Biochemist: The target is a bacterial NADPH-dependent FMN reductase-like domain-containing protein: MNTLILNGSQSSGGSALDSWVGRYGASLERSGADVVEIVRLRDLGIKTCTGCWSCWWATPGLCALHDGMAGLYPKVVAADLVVWAVPLVLGAQNALTKKAQDRMIPLLHPYIELVSGESHHRRRYARYPDLALVVEPGLEDGERDVATVRRLFERFALNCRSRLSFFATTSMDPKEAADETRSA

The starting nanobody, numbered sequentially along its chain, is: QVQLQESGGGLVQPGGSLRLSCAASGRDFRIDAMSWFRQAPGKEREFVATATSSGRRTFYADSVQGRFTVSRDNAKNTVYLQMNSLKPEDTAVYYCAIGIFSGRYRIYDYWGQGTQVTVSS

Folding the sequences together gives this model.
């Protein structure tokens, strides 16, 4: 099983999310023939999507912006599972993970179809990975904030003609989270 | 539209057993925890048991540990509560609830209507 973990922490130098993600990834690898790759989104120099539409029309599947996202797209397409590790800021996903999500447009086809009664883009590729979400709540983030972000990621997964196959918060032990991920 | 329907309640003598079921419909609940709560007359609703999304991990209130067993069948979207060695103190309306059970985060968006369990001689 090929698992890609997108570490959304903006903090350098030993963030709690960095540690949690490292332990989670190690636990997944110890459990079998799993291949785990951790990508720190903060290292990619992700530029904000300009809405230029080049990835749909002029250079299908390729963004006009030149940054580390270009190297990420093939890894996402090749994965069996993509885990989004998302810090919350003031009750919402942080800016870094939101930028990365918005930059996933090249993976989608411009045409729209109904999936489970909702409008979604057609798949550009034959297969898309399952998604997982791990949320790191801040001190002031409540239960409703956590639930809201989960619902938004459920919708994001449907846009990719995929499913959210696992959800956790970082208050869960990383080894327990790894065990639940494999059972999904 | 999400619906949760409990069944299996009833009257039983002390020391007896009951098995509660809660069938869920209206969406896929494979990533949700399925839990049981109860409310005795004049008391606040209290946690009883939960099965995590996989069903491989279970958690129980101290008052029922060793006597009750929670399980789930994800193919049927159904959670069960096997209640053994019942005591008069177990008399309550039992509710199923579905939501998030992750570390300290316990968030239940969906609740059943409840089924009465009465333990009395």
């Amino acid at each position: 099983m090929n698992t890609l973990i997108l570490n959304g922490s903006q903090s350098s130098g030993g963030s709690a999310l960095d540690s949690w993600v490292g332990r989670y990834g190690a636990s997944l690898e110890r459990s079998g023939a799993d291949v785990v790759e951790i990508v720190r989104l903060r290292d990619l120099g992700i530029k904000t999507c300009t809405g230029c539409w080049s990835c749909w029309w002029a250079t299908p599947g390729l963004c006009a912006l030149h940054d580390g996202m270009a190297g990420l797209y093939p890894k996402v397409v090749a994965a069996d599972l993509v885990v989004w590790a998302v810090p919350l800021v003031l009750g919402a996903q942080n800016a870094l993970t939101k930028k990365a999500q918005d930059r996933m447009i090249p993976l989608l086809h411009p045409y729209i179809e109904l999936v489970s009664g909702e409008s979604h883009h057609r798949r550009r590729y034959a297969r898309y990975p399952d998604l997982a979400l791990v949320v790191e709540p801040g001190l002031e983030d409540g239960e409703r904030d956590v639930a809201t972000v989960r619902r938004l990621f459920e919708r994001f997964a449907l846009n990719c003609r995929s499913r959210l196959s696992f959800f956790a918060t970082t208050s869960m032990d990383p080894k327990e989270a790894a065990d639940e991920t494999r059972s999904a | 539209q999400v619906q949760l329907q409990e069944s299996g309640g009833g009257l039983v003598q002390p020391g007896g057993s009951l098995r509660l079921s809660c069938a869920a419909s209206g969406r896929d609940f494979r990533i949700d925890a399925m839990s049981w709560f109860r409310q005795a007359p004049g008391k606040e609703r209290e946690f009883v048991a939960t099965a995590t999304s996989s069903g491989r991990r279970t958690f129980y209130a101290d008052s029922v540990q060793g006597r009750f067993t929670v399980s789930r069948d994800n193919a049927k979207n159904t959670v069960y509560l096997q209640m053994n060695s019942l005591k008069p103190e177990d008399t309550a309306v039992y509710y199923c609830a579905i939501g998030i059970f992750s570390g300290r985060y316990r968030i239940y968006d969906y609740w059943g209507q409840g089924t009465q369990v009465t333990v009395s001689s």

Structural biologist: Every structure and change in binding here is computed rather than measured.

Biochemist: If S53P is adopted in the nanobody, is it worth keeping?

Structural biologist: Yes, predicted binding improves, so it stays. Position 53, in CDR2, only grazes the target's E180 as either serine or proline, and the binder's R57 loses its salt bridge to E180. The contacts don't explain the gain, though proline may steady the loop.

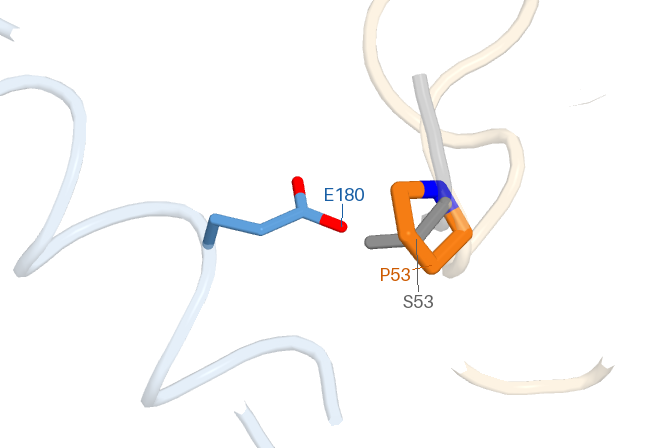
S53P beside the target's E180, with the old side chain gray, the new one orange and target residues blue. These views use one predicted model apiece and draw its polar contacts as dashes; the discussion ignores those that don't recur across predictions.

Biochemist: Up, down or flat: binding after I107H?

Structural biologist: Up, in the prediction, and it is carried forward. In CDR3, I107 lies against E143, V146 and A147 on a target helix, while histidine lies against R144 and A147. A polar ring may suit those charged surroundings better. The gain could also come from CDR1, where the binder's I31 adds a backbone hydrogen bond to the target's R150 and packing against E154.

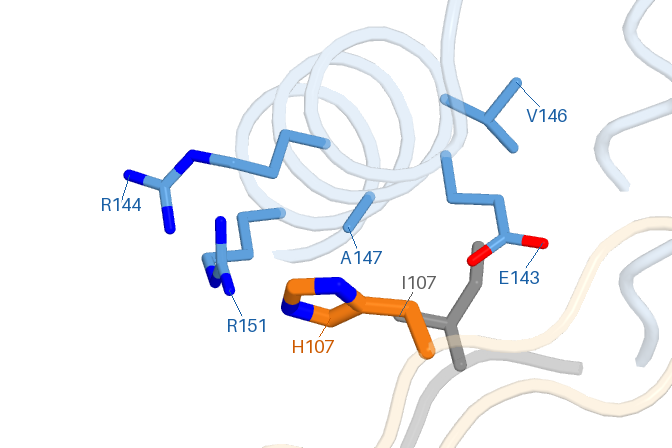
I107H with the target's E143, R144, V146, A147 and R151.

Biochemist: Does binding get worse or better with S102A+R106H?

Structural biologist: Better, the model suggests, so both CDR3 mutations join the best design so far. Alanine gives up serine's side-chain hydrogen bonding to the target's T169 but keeps the backbone bonds to T169 and S171. Its packing shifts from A168 and T169 to F167, T169 and M172, largely greasy company for a methyl group. Histidine at 106 keeps arginine's backbone bond to the target's E143. Because they arrive together, neither mutation can take the credit alone.

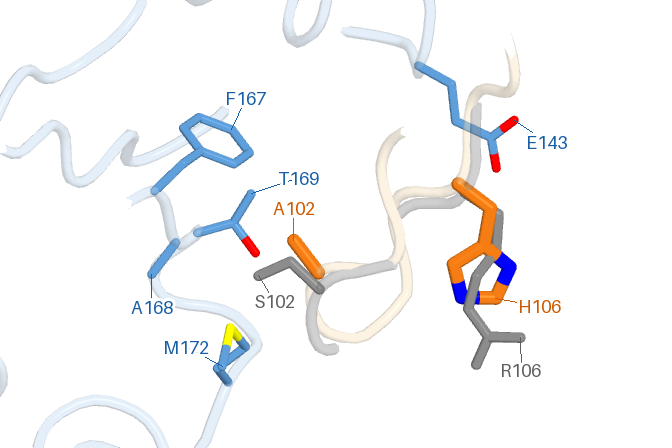
S102A+R106H with the target's E143, F167, A168, T169 and M172.

Biochemist: Would swapping the best design so far for the T52P candidate improve binding?

Structural biologist: No, it is a large predicted setback. In CDR2, T52 hydrogen-bonds to E180 on a target helix, whereas proline makes no consistent contact. It has no hydroxyl to offer the carboxylate, and a second proline beside P53 may also distort the loop.

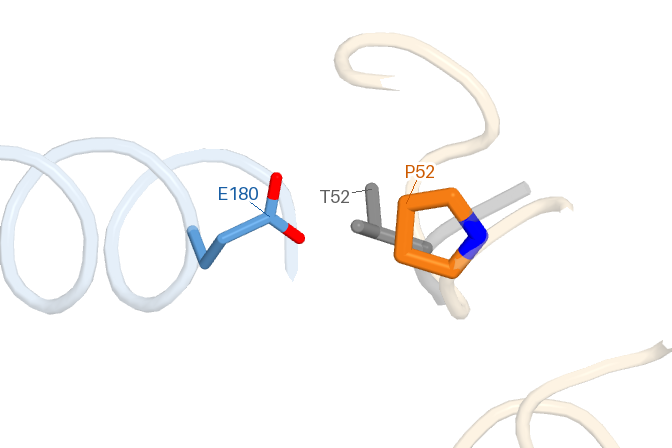
T52P with the target's E180.

Biochemist: Is I100L predicted to strengthen or weaken binding?

Structural biologist: Neither; it stays about the same, so isoleucine remains. This CDR3 side chain rests against the target's A147, R150 and F167. Leucine keeps those and adds V146, while the binder's H107 picks up E143 and R144. The patch seems content with either hydrophobic shape, and the extra contacts bring no clear benefit.

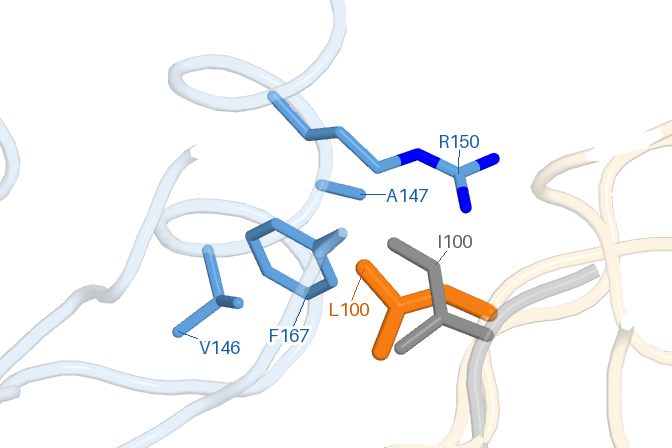
I100L with the target's V146, A147, R150 and F167.

Biochemist: What is the net effect of T52S?

Structural biologist: Essentially none on computed binding, and threonine stays. Serine makes the same hydrogen bond to the target's E180. Taken with the proline result, this suggests that the hydroxyl is the useful part and threonine's methyl is dispensable.

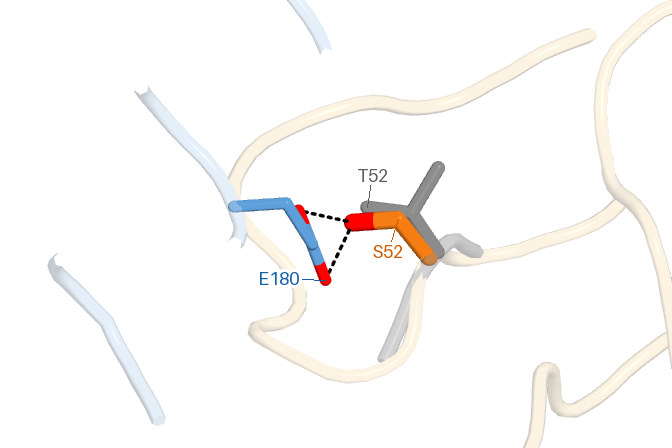
T52S with the target's E180.

Biochemist: Would R30G+S54Y be worth keeping?

Structural biologist: No, predicted binding declines sharply. In CDR1, R30 sits near the target's R163, a like charge, and in CDR2, S54 hydrogen-bonds to E180 through both backbone and side chain. The candidate has no reliable placement on the target, so its new contacts are unknown. Tyrosine may be too large for serine's spot, or glycine may loosen CDR1; the pair doesn't tell us which.

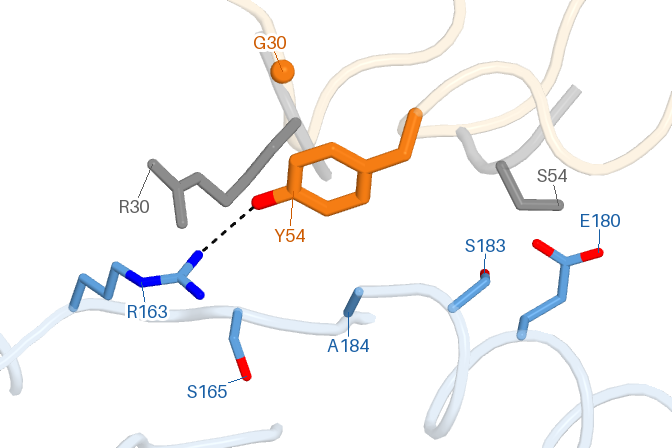
R30G+S54Y with the target's R163, S165, E180, S183 and A184.

Biochemist: And after I100K, is binding up, down or flat?

Structural biologist: Far down, by prediction, with no trustworthy binding arrangement. Lysine would put a positive charge where isoleucine covers the target's A147 and F167, right beside R150. Since leucine is tolerated, the likely trouble is burying a charge near a like one.

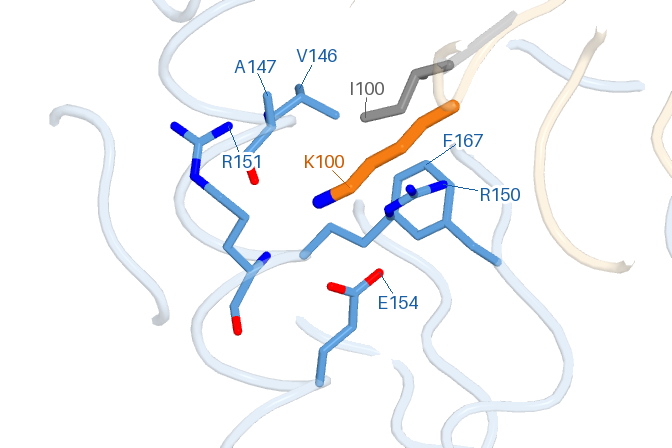
I100K laid onto the earlier design's pose, with the target's V146, A147, R150, R151, E154 and F167.

Biochemist: Is binding worse or better with I31V+S54N?

Structural biologist: Much worse, the model indicates. The binder's I31 nestles against the target's R150, E154, L164 and S165, and the shorter valine might underfill that space. Asparagine might not reproduce S54's hydrogen bonding to E180. The complex is too uncertain to check either idea. Both candidates that replace S54 fare badly, but each carries another mutation, so that position can't be singled out.

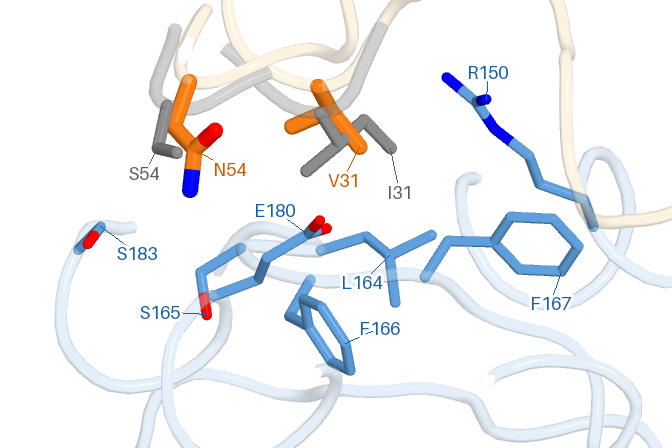
I31V+S54N with the target's R150, L164, S165, F166, F167, E180 and S183.

Biochemist: Would moving to G103I be an improvement?

Structural biologist: No, it is a major setback in the prediction, and the nanobody finds no convincing position. G103, in CDR3, only brushes the target's T169, S171 and M172, but its neighbors A102 and R104 make backbone hydrogen bonds there. A bulky, branched residue may crowd that close approach or disfavor a bend that glycine allows.

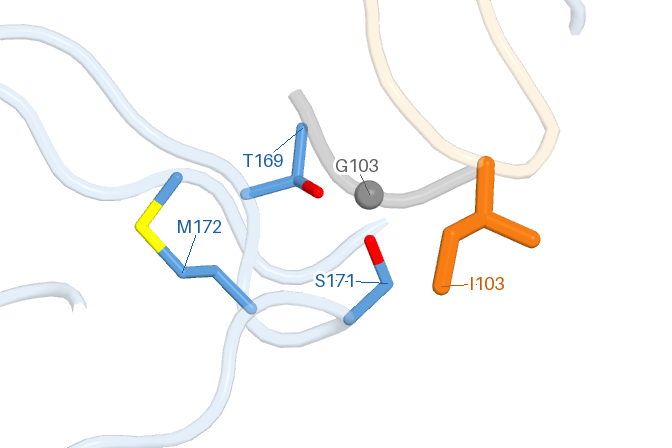
G103I with the target's T169, S171 and M172.

Biochemist: Should we expect I31E to strengthen or weaken binding?

Structural biologist: It is predicted to weaken it greatly, leaving no dependable pose. Glutamate could in principle pair with the target's R150, but isoleucine also packs against L164 and E154. A carboxylate there probably sacrifices hydrophobic packing, and may be repelled by E154.

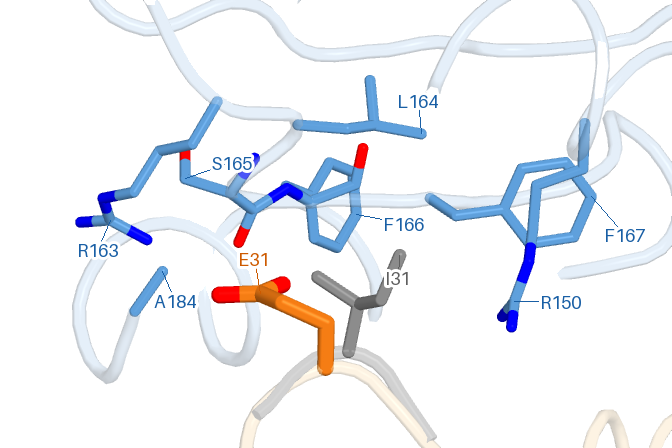
I31E laid onto the earlier design's pose, with the target's R150, R163, L164, S165, F166, F167 and A184.

Biochemist: What does A102P+D109W do to binding overall?

Structural biologist: It gives a large computed loss, with no credible docking. Both positions are in CDR3. A102 makes backbone hydrogen bonds to the target's T169 and S171, and proline lacks the amide hydrogen to donate. D109 forms a salt bridge with the target's R151, which neutral tryptophan cannot. Either change could be responsible, or both.

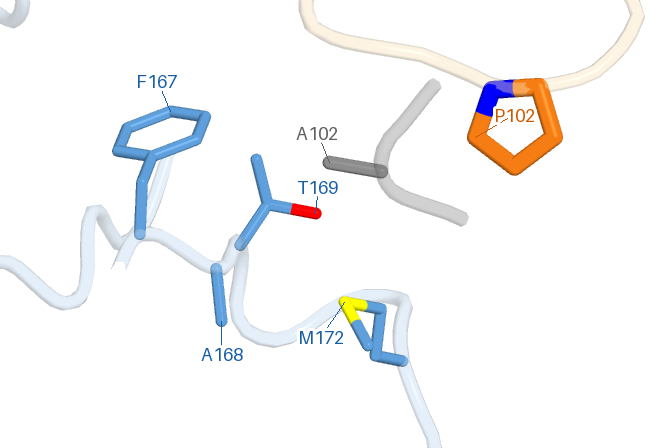
A102P laid onto the earlier design's pose, with the target's F167, A168, T169 and M172.

Biochemist: If we adopt D32W, is it worth keeping?

Structural biologist: No, modelled binding falls steeply. D32, in CDR1, forms a salt bridge with the target's R150, the arginine that the binder's I31 and I100 also lean on. The candidate's placement is unresolved, but losing the charge and adding a large ring plausibly upsets that whole cluster.

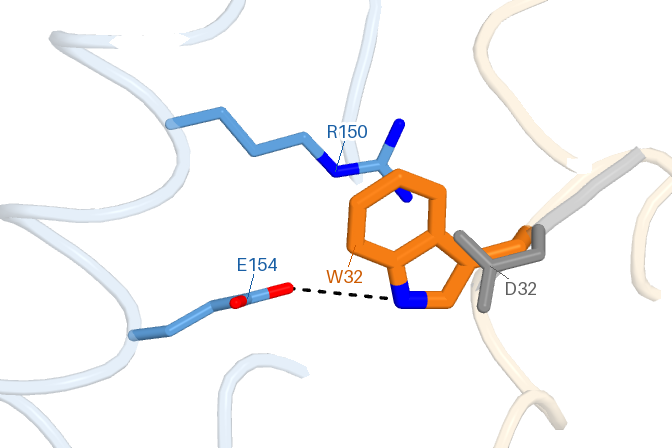
D32W with the target's R150 and E154.

Biochemist: Up, down or flat with Y105R?

Structural biologist: Down a long way, as predicted binding goes. Y105, in CDR3, fits among the target's P137, G142, E143, V146, T169 and S171. Arginine might seem a partner for E143, yet no well-defined complex emerges. I infer that this niche prefers a broad aromatic ring to a flexible, charged chain.

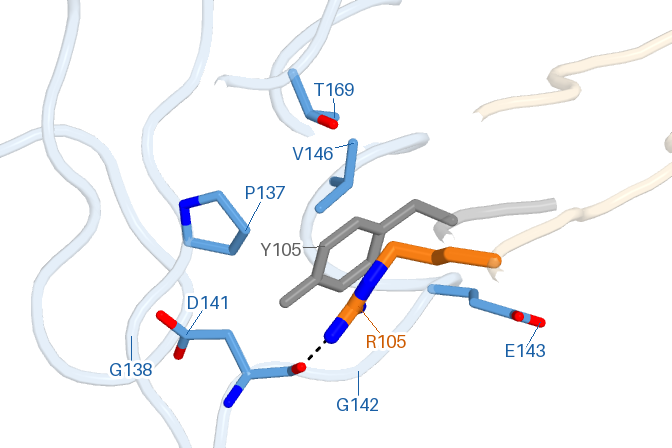
Y105R with the target's P137, G138, D141, G142, E143, V146 and T169.

Biochemist: Does G103S make binding worse or better?

Structural biologist: Far worse, according to the model. Serine only skims the target's S171, and the neighbors suffer: the binder's A102 loses its backbone hydrogen bonds to T169 and S171, and R104 loses its bond to S171. With isoleucine also faring badly, it appears that even a small side chain disturbs the loop shape needed here.

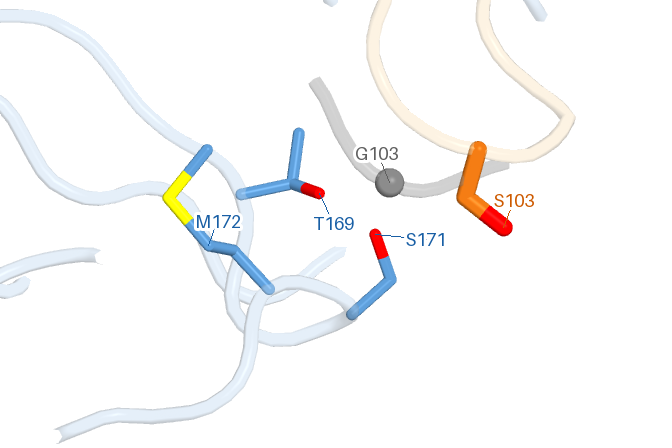
G103S with the target's T169, S171 and M172.

Biochemist: Which design comes out best overall?

Structural biologist: The one carrying S53P+S102A+R106H+I107H. It is predicted to bind far better than the starting nanobody, with moderate confidence in the modelled interface. Its sequence is: QVQLQESGGGLVQPGGSLRLSCAASGRDFRIDAMSWFRQAPGKEREFVATATPSGRRTFYADSVQGRFTVSRDNAKNTVYLQMNSLKPEDTAVYYCAIGIFAGRYHHYDYWGQGTQVTVSS

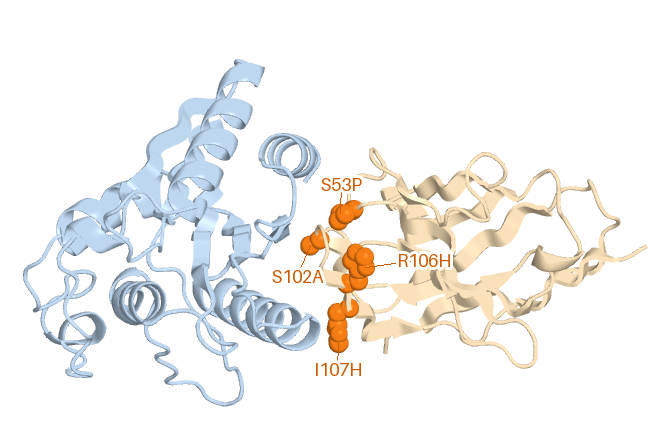
The whole final complex, with the target pale blue, the binder pale orange and the side chains that differ from the start as orange spheres.

Biochemist: So what does this target want from a binder?

Structural biologist: The predictions favor hydrophobic packing around the target's R150, supplied by isoleucine at binder position 31 and isoleucine or leucine at 100. They favor acidic partners for its arginines, D32 for R150 and D109 for R151, though D109 changes only as part of a pair.

Along the target's strand and loop from F167 to M172, they favor a close backbone fit, with alanine at binder position 102, glycine at 103 and the aromatic Y105 alongside. Histidine suits 107 and is accommodated at 106. Facing the target's E180, they favor a small hydroxyl side chain at 52 and possibly at 54, with proline between them.

The changes they disfavor are charges at binder positions 31, 100 and 105, a bulky neutral residue at 32, proline at 52 and a side chain at 103, where backbone hydrogen bonds on either side seem to depend on glycine.